The target is a VOC domain-containing protein from the fungus Apiospora. The site considered here is a largely acidic surface formed by two loops, with a helix and strand residues alongside.

Target sequence: MSSSSGNSSSSIAKVRSLDHLVLTVQNLQASVRFYESVLGMRHTTFSSGEGDSKTERHALVFGNQKINLHVKGREFEPKARRAQPGSADLCFLVDEDVEMVAARLRNQRADVEALEGGGVVDRTGARSKLRSVYVRDPDGNLVELSNEVGDSEMGGIKDVPGMEEVPVNPS

Starting nanobody (VHH) sequence: QVQLVESGGGLVQPGRSLRLSCAASGYTLERKIGAWYRQAPGKQRELVASIGRVGELYYADSVKGRFTISRDNGKNTVYLQMNSLKPEDTAVYYCNVNAGRYWGQGTQVTVSS

Predicted structure:
Amino acid sequence: MSSSSGNSSSSIAKVRSLDHLVLTVQNLQASVRFYESVLGMRHTTFSSGEGDSKTERHALVFGNQKINLHVKGREFEPKARRAQPGSADLCFLVDEDVEMVAARLRNQRADVEALEGGGVVDRTGARSKLRSVYVRDPDGNLVELSNEVGDSEMGGIKDVPGMEEVPVNPS
Amino acid sequence: QVQLVESGGGLVQPGRSLRLSCAASGYTLERKIGAWYRQAPGKQRELVASIGRVGELYYADSVKGRFTISRDNGKNTVYLQMNSLKPEDTAVYYCNVNAGRYWGQGTQVTVSS
Repeated sequence: MSSSSGNSSSSIAKVRSLDHLVLTVQNLQASVRFYESVLGMRHTTFSSGEGDSKTERHALVFGNQKINLHVKGREFEPKARRAQPGSADLCFLVDEDVEMVAARLRNQRADVEALEGGGVVDRTGARSKLRSVYVRDPDGNLVELSNEVGDSEMGGIKDVPGMEEVPVNPS
Repeated sequence: QVQLVESGGGLVQPGRSLRLSCAASGYTLERKIGAWYRQAPGKQRELVASIGRVGELYYADSVKGRFTISRDNGKNTVYLQMNSLKPEDTAVYYCNVNAGRYWGQGTQVTVSS
């Protein structure tokens, strides 16, 4: 153990990536319908445990990632200390033009609550400037659907760019 | 330095076709969002068609079935094939690349009997 521990020159571990997260949901089927139809995720089920303690678990799969779903009041242990529906603020990168996403929401899914009148807005993302549309899922979680504005590739290990806003309007 | 060179606009009779091209230099279009917008006098600019990072296609209802967007990575160019043109397609058409980051200067399309 380093005797220079008054200096933060080391950490207990170096995280490489986020493997998955858990959403606590009020109504499983409502959440599954939303994430499948709006975000194009695929609902899967799997068993965990052995013998009489086997339980069915639910996940949403997209790309090389997943989100596990726990039903409020039937969460699996260990769990977040305050596992509650509607407490998440999530940003997903999409391959479609978010202007197309916004148009489809307005024309085909007006029932989905959208922020900023369903418009596309500018944001500063972790790696680059973003253009985003915001919706709420059935539990009121904030869901941001974004395009990166720049040459950066998603999922790479890159230094975070500056956090200042960059103009994206036509010249 | 990124440049988008638009071509293919003009005056045509109803029912005819035009093909718009947006050639990019200084920027690689592969795996980038490409789009065509149009703006008619007195109207807001509207999305006409877009092609996503891996080829996802979108068309406005007013042009669906008549217009086709495509991307040729080898020529670094986004196209809009416009068939069965109607007077209501008259507008300035703008190429947009990378989700709003780069815009062409626009090309006029006029459909007049």

All structures and binding effects described here are computed by a prediction model, and none is measured experimentally. Numbering runs sequentially along each chain and follows no antibody scheme. Each round mutates the reference, the best design so far, which is initially the starting nanobody.

Round 1 introduces N98G in the binder's CDR3, where the asparagine rests against target V149 and hydrogen-bonds to the backbone of G150. Predicted affinity increases greatly, and the variant becomes the reference. G98 forms a backbone-to-backbone hydrogen bond with target G150, and binder R53 gains a salt bridge to target D151, although binder A99 loses its hydrogen bond to target R131. Removing the side chain probably lets CDR3 settle closer to this loop.

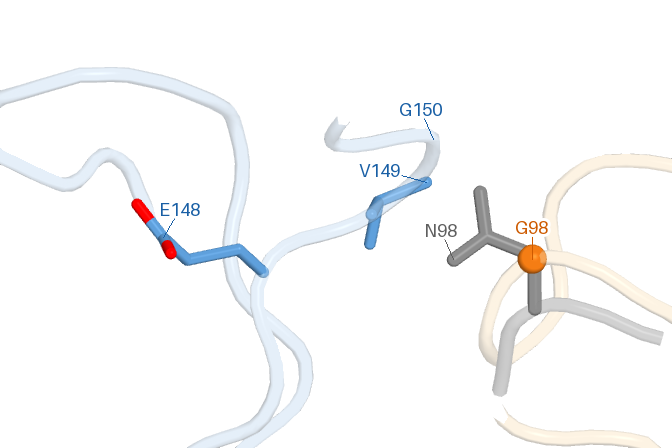
N98G beside target E148, V149 and G150, with the old side chain in gray, the new residue in orange and target residues in blue. These views use one predicted model apiece and draw its polar contacts as dashes; the text goes by what most predictions agree on, which may be fewer bonds.

Round 2 combines Y27S and K32N in CDR1, replacing residues that contact target G150 and D151, respectively. The modelled interaction gets much weaker. The variant has no reliable placement on the target. Losing either the aromatic ring or the positive charge could matter, but the pair does not separate them.

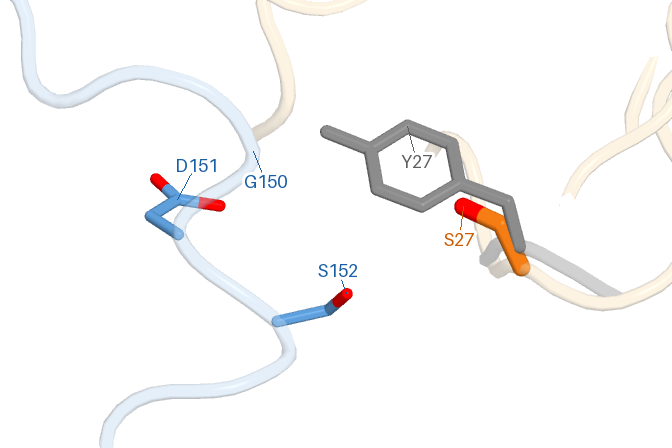
Y27S overlaid on the reference pose, near target G150, D151 and S152.

Round 3 tests V54S in CDR2, where the valine lies against target D95. Predicted affinity is lower. The serine hydrogen-bonds to D95, but binder S50 loses contact with target D97, and binder E56 stops packing against D95. In this background, the new bond apparently does not offset those losses.

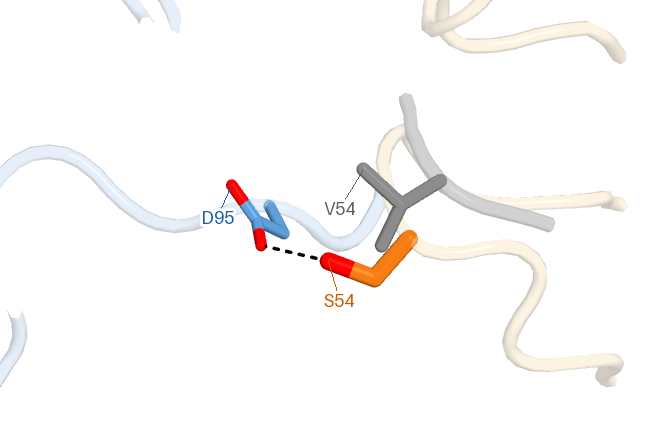
V54S next to target D95.

Round 4 makes I33P in CDR1, at an isoleucine that touches target D97 and N147. The variant is predicted to bind far more weakly, and its bound position is uncertain. Proline removes the branched side chain and restricts the backbone, either of which could disturb the fit.

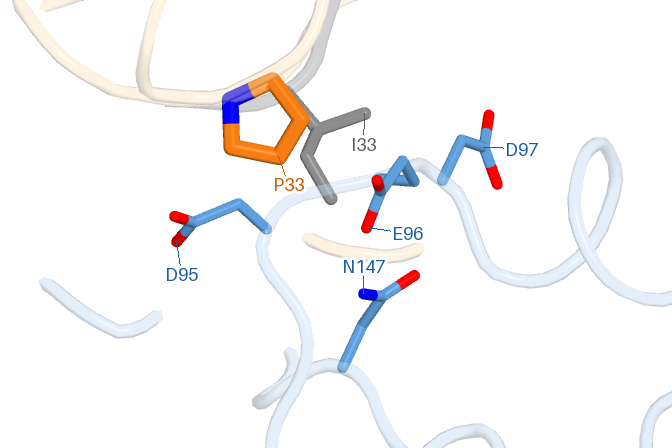
I33P placed on the reference pose, with target D95, E96, D97 and N147.

Round 5 puts G100W into CDR3, where the glycine only grazes target R131. Predicted affinity is essentially unchanged, so the reference stays. The tryptophan lies against R131, while binder V54 loses its contact with target D95. There seems to be room for a large ring, without a net benefit here.

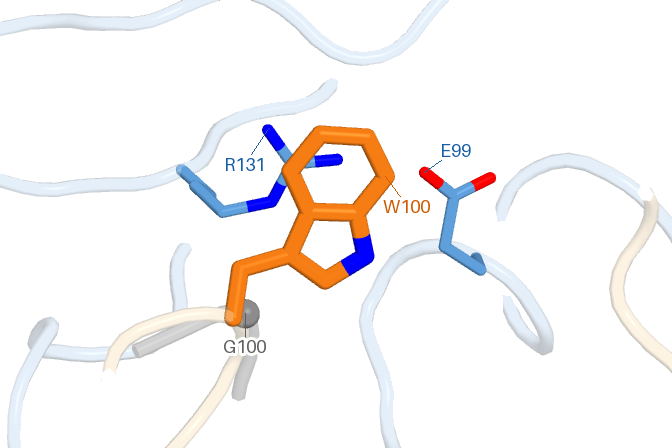
G100W beside target E99 and R131.

Round 6 introduces Y59D at a CDR2 position with no consistent target contact. The mutation is predicted to boost binding and joins N98G in the reference. The aspartate makes no lasting contact either, so the contacts do not explain the gain.

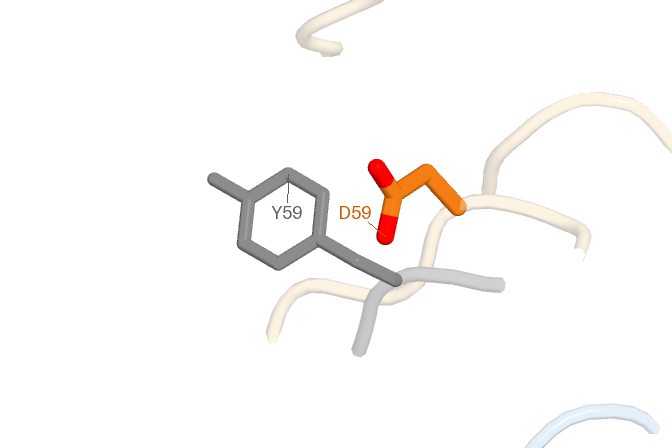
Y59D, with no target residue near enough to be drawn.

Round 7 tests Y58N in CDR2, whose tyrosine leans on M100 and A103 of the target helix. Predicted affinity decreases sharply. The pose shifts, with the asparagine still touching target M100 and hydrogen-bonding to R104. A small polar group appears to be a poor substitute for a broad ring on this nonpolar patch.

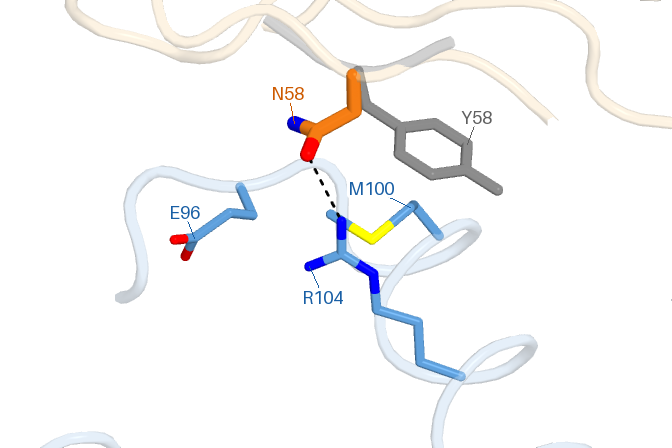
Y58N near target E96, M100 and R104, with the earlier binder overlaid on the new pose.

Round 8 makes G52F in CDR2, where the glycine lightly brushes target D95, E96 and D97. The modelled interaction becomes far weaker, and no dependable pose emerges. A phenyl ring probably cannot fit where the two loops approach each other.

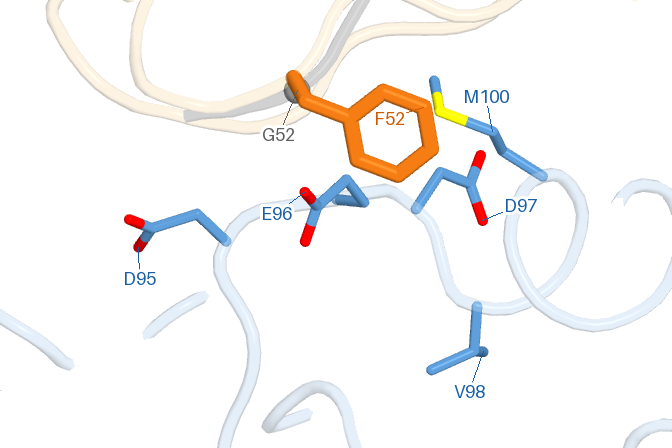
G52F superposed on the reference pose, facing target D95 to V98 and M100.

Round 9 applies R53Y in CDR2. The arginine packs against target D95, shares a backbone hydrogen bond with it, and forms salt bridges to both D95 and D151. Predicted affinity is much lower. The variant cannot be placed with confidence, plausibly because neutral tyrosine cannot link the two acidic loops through charge.

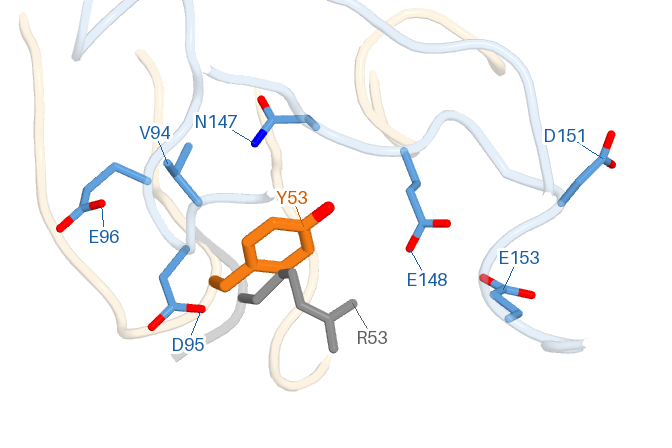
R53Y among target residues including D95, E96, D151 and E153.

Round 10 tests G98D, replacing the CDR3 glycine whose backbone bonds to that of target G150. The mutation is predicted to diminish binding. The aspartate also hydrogen-bonds to the G150 backbone, but the pose moves and binder R53 loses its salt bridge to target D151. Added bulk, perhaps together with negative charge, may disturb the approach to this loop.

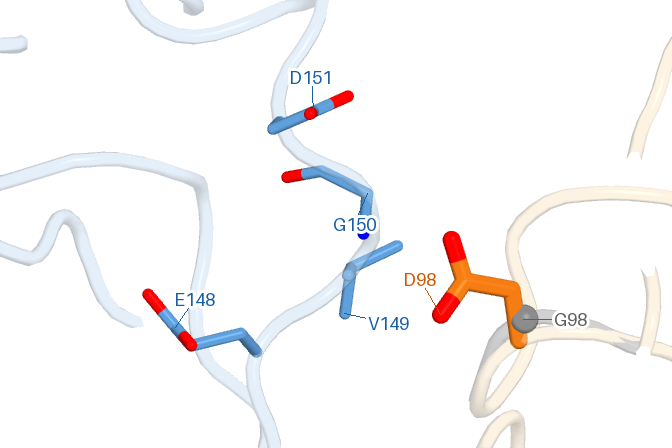
G98D alongside target E148, V149, G150 and D151.

Round 11 introduces Y102K at a CDR3 residue that has no stable contact with the target. Predicted affinity decreases substantially. The lysine has none either, but neighbouring binder R101 leaves target V149 and G150, pairs with D122 and approaches the like-charged R131. Binder R53 also loses target D151. The tyrosine may therefore act indirectly, by supporting the shape of CDR3.

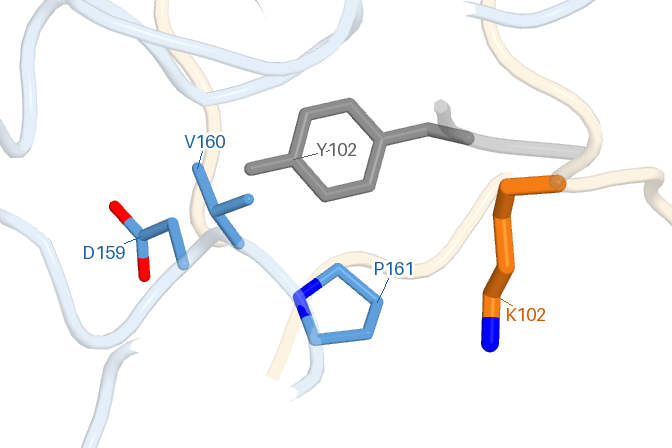
Y102K with target D159, V160 and P161.

Round 12 pairs E56T in CDR2 with G98N in CDR3. The glutamate touches target M100 and the like-charged D95 and E96, while the glycine bonds to target G150. The variant is predicted to bind much more weakly. Of the glutamate's partners, T56 keeps only E96. N98 bonds to the G150 backbone, and binder R53 again loses target D151. Reversing round 1 could account for the decline, leaving the effect of E56T unresolved.

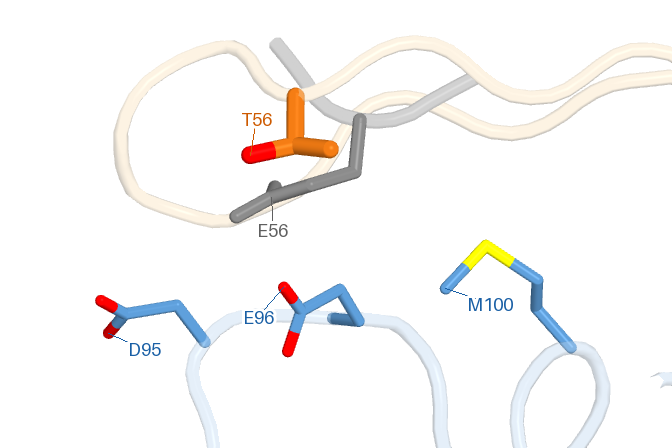
E56T near target D95, E96 and M100.

Round 13 places G52L at the CDR2 glycine that skims target D95, E96 and D97. Predicted affinity is far lower, with no well-defined bound arrangement. Leucine fares like phenylalanine, suggesting that the difficulty is bulk in general.

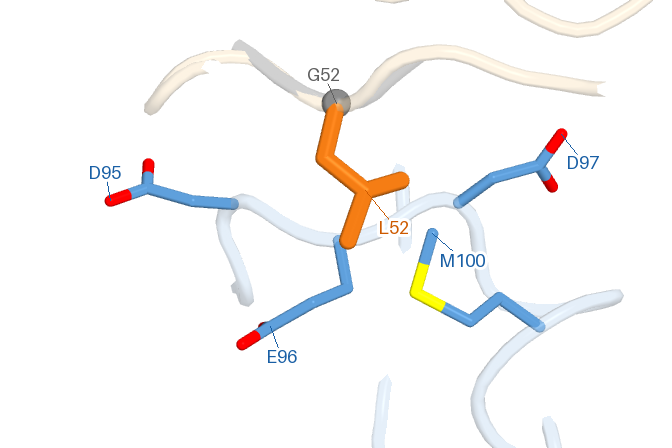
G52L overlaid on the reference pose, with target D95, E96, D97 and M100.

Round 14 combines K32V, at the CDR1 lysine touching target D151, with G52A, at the glycine bordering target D95 to D97. The modelled interaction gets much weaker. V32 keeps the D151 contact and A52 presses on target D95 and E96, but the pose shifts and binder S50 loses target D97. Even a methyl group may crowd position 52, although the lost lysine charge could also be responsible.

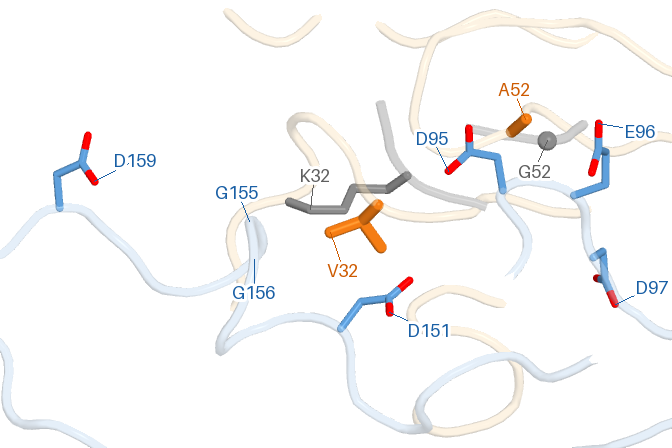
G52A and K32V with target residues including D95, E96, D97 and D151.

Round 15 tests A99H in CDR3, where the alanine sits against target N147. This is predicted to diminish binding greatly, and the variant finds no convincing pose. The imidazole ring is probably too large for a space that suits a methyl group.

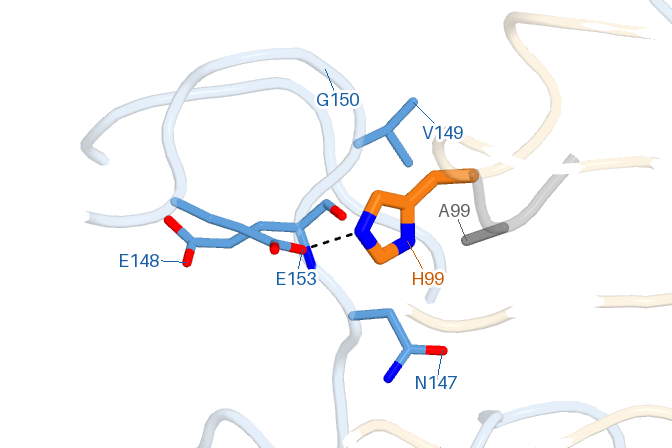
A99H beside target N147 to G150 and E153.

Round 16 makes G98A at the CDR3 glycine bonded to target G150. Predicted affinity decreases. Alanine retains the backbone bond and adds packing against G150, yet the salt bridge from binder R53 to target D151 disappears. That bridge is absent with asparagine, aspartate and alanine alike, suggesting that even a small side chain here interferes with it.

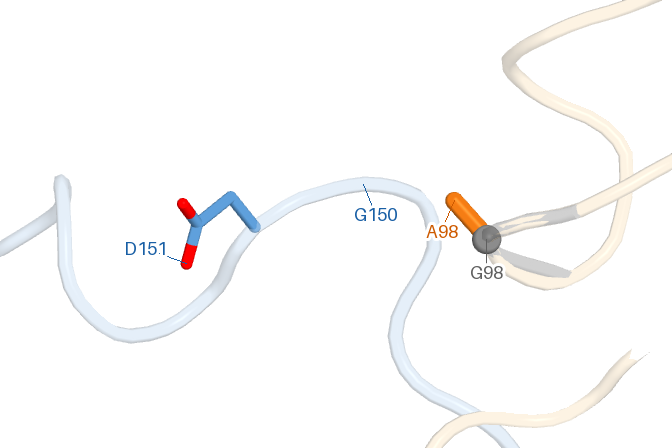
G98A next to target G150 and D151.

Round 17 combines V54S in CDR2 with G100W in CDR3. In the reference, the valine touches target D95 and the glycine has no persistent contact. The variant is predicted to bind more tightly and becomes the reference. S54 hydrogen-bonds to D95, and W100 lies against both target E99 and R131. The pose shifts, with binder I33 leaving target N147 and gaining D95, E96 and D151. Neither mutation helped alone, so they may cooperate in the new pose, although those earlier tests also lacked Y59D.

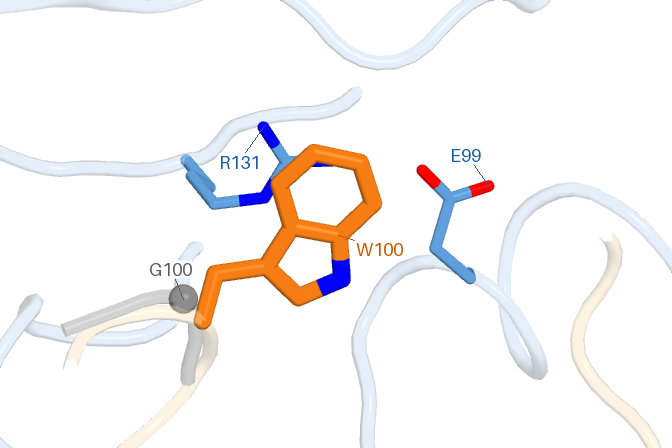
G100W, as paired with V54S, near target E99 and R131.

The best design overall is this variant, which carries N98G, Y59D, V54S and G100W. Its predicted affinity is far higher than that of the starting nanobody, and its interface is modelled with confidence.

Final sequence: QVQLVESGGGLVQPGRSLRLSCAASGYTLERKIGAWYRQAPGKQRELVASIGRSGELYDADSVKGRFTISRDNGKNTVYLQMNSLKPEDTAVYYCNVGAWRYWGQGTQVTVSS

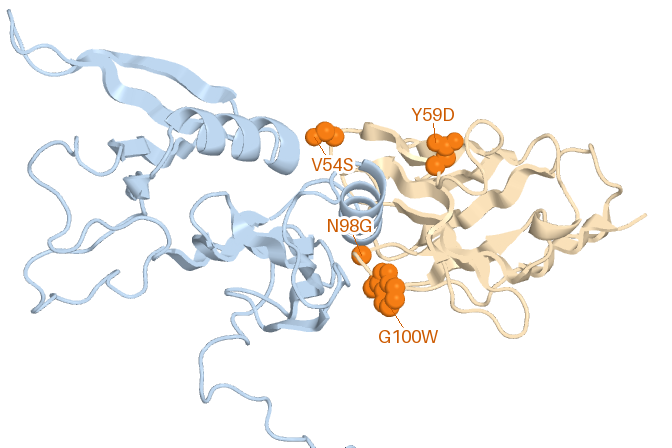
The whole final complex, with the target in pale blue, the binder in pale orange and side chains that differ from the start as orange spheres.

The predictions favor a binder that spans the target's two acidic loops. Binder R53 appears central, bonding to the backbone of target D95 while its positive charge reaches D151. Close approach seems to call for small residues: glycine at binder positions 52 and 98, and alanine at 99. Larger side chains supply the packing, with binder I33 against the acidic loops and the aromatic Y58 on target M100. Binder S54 and W100 add a hydrogen bond and a broad ring contact, but are favored only as a pair. Binder D59 and Y102 are preferred despite lacking steady contacts, and Y27 and K32 are worth retaining, though their separate contributions are unknown.

The models disfavor added bulk at binder positions 52, 98 and 99, proline at 33, and loss of the arginine at 53 or the rings at 58 and 102. On this target, a new local contact is not expected to improve affinity when it costs the salt bridge to D151.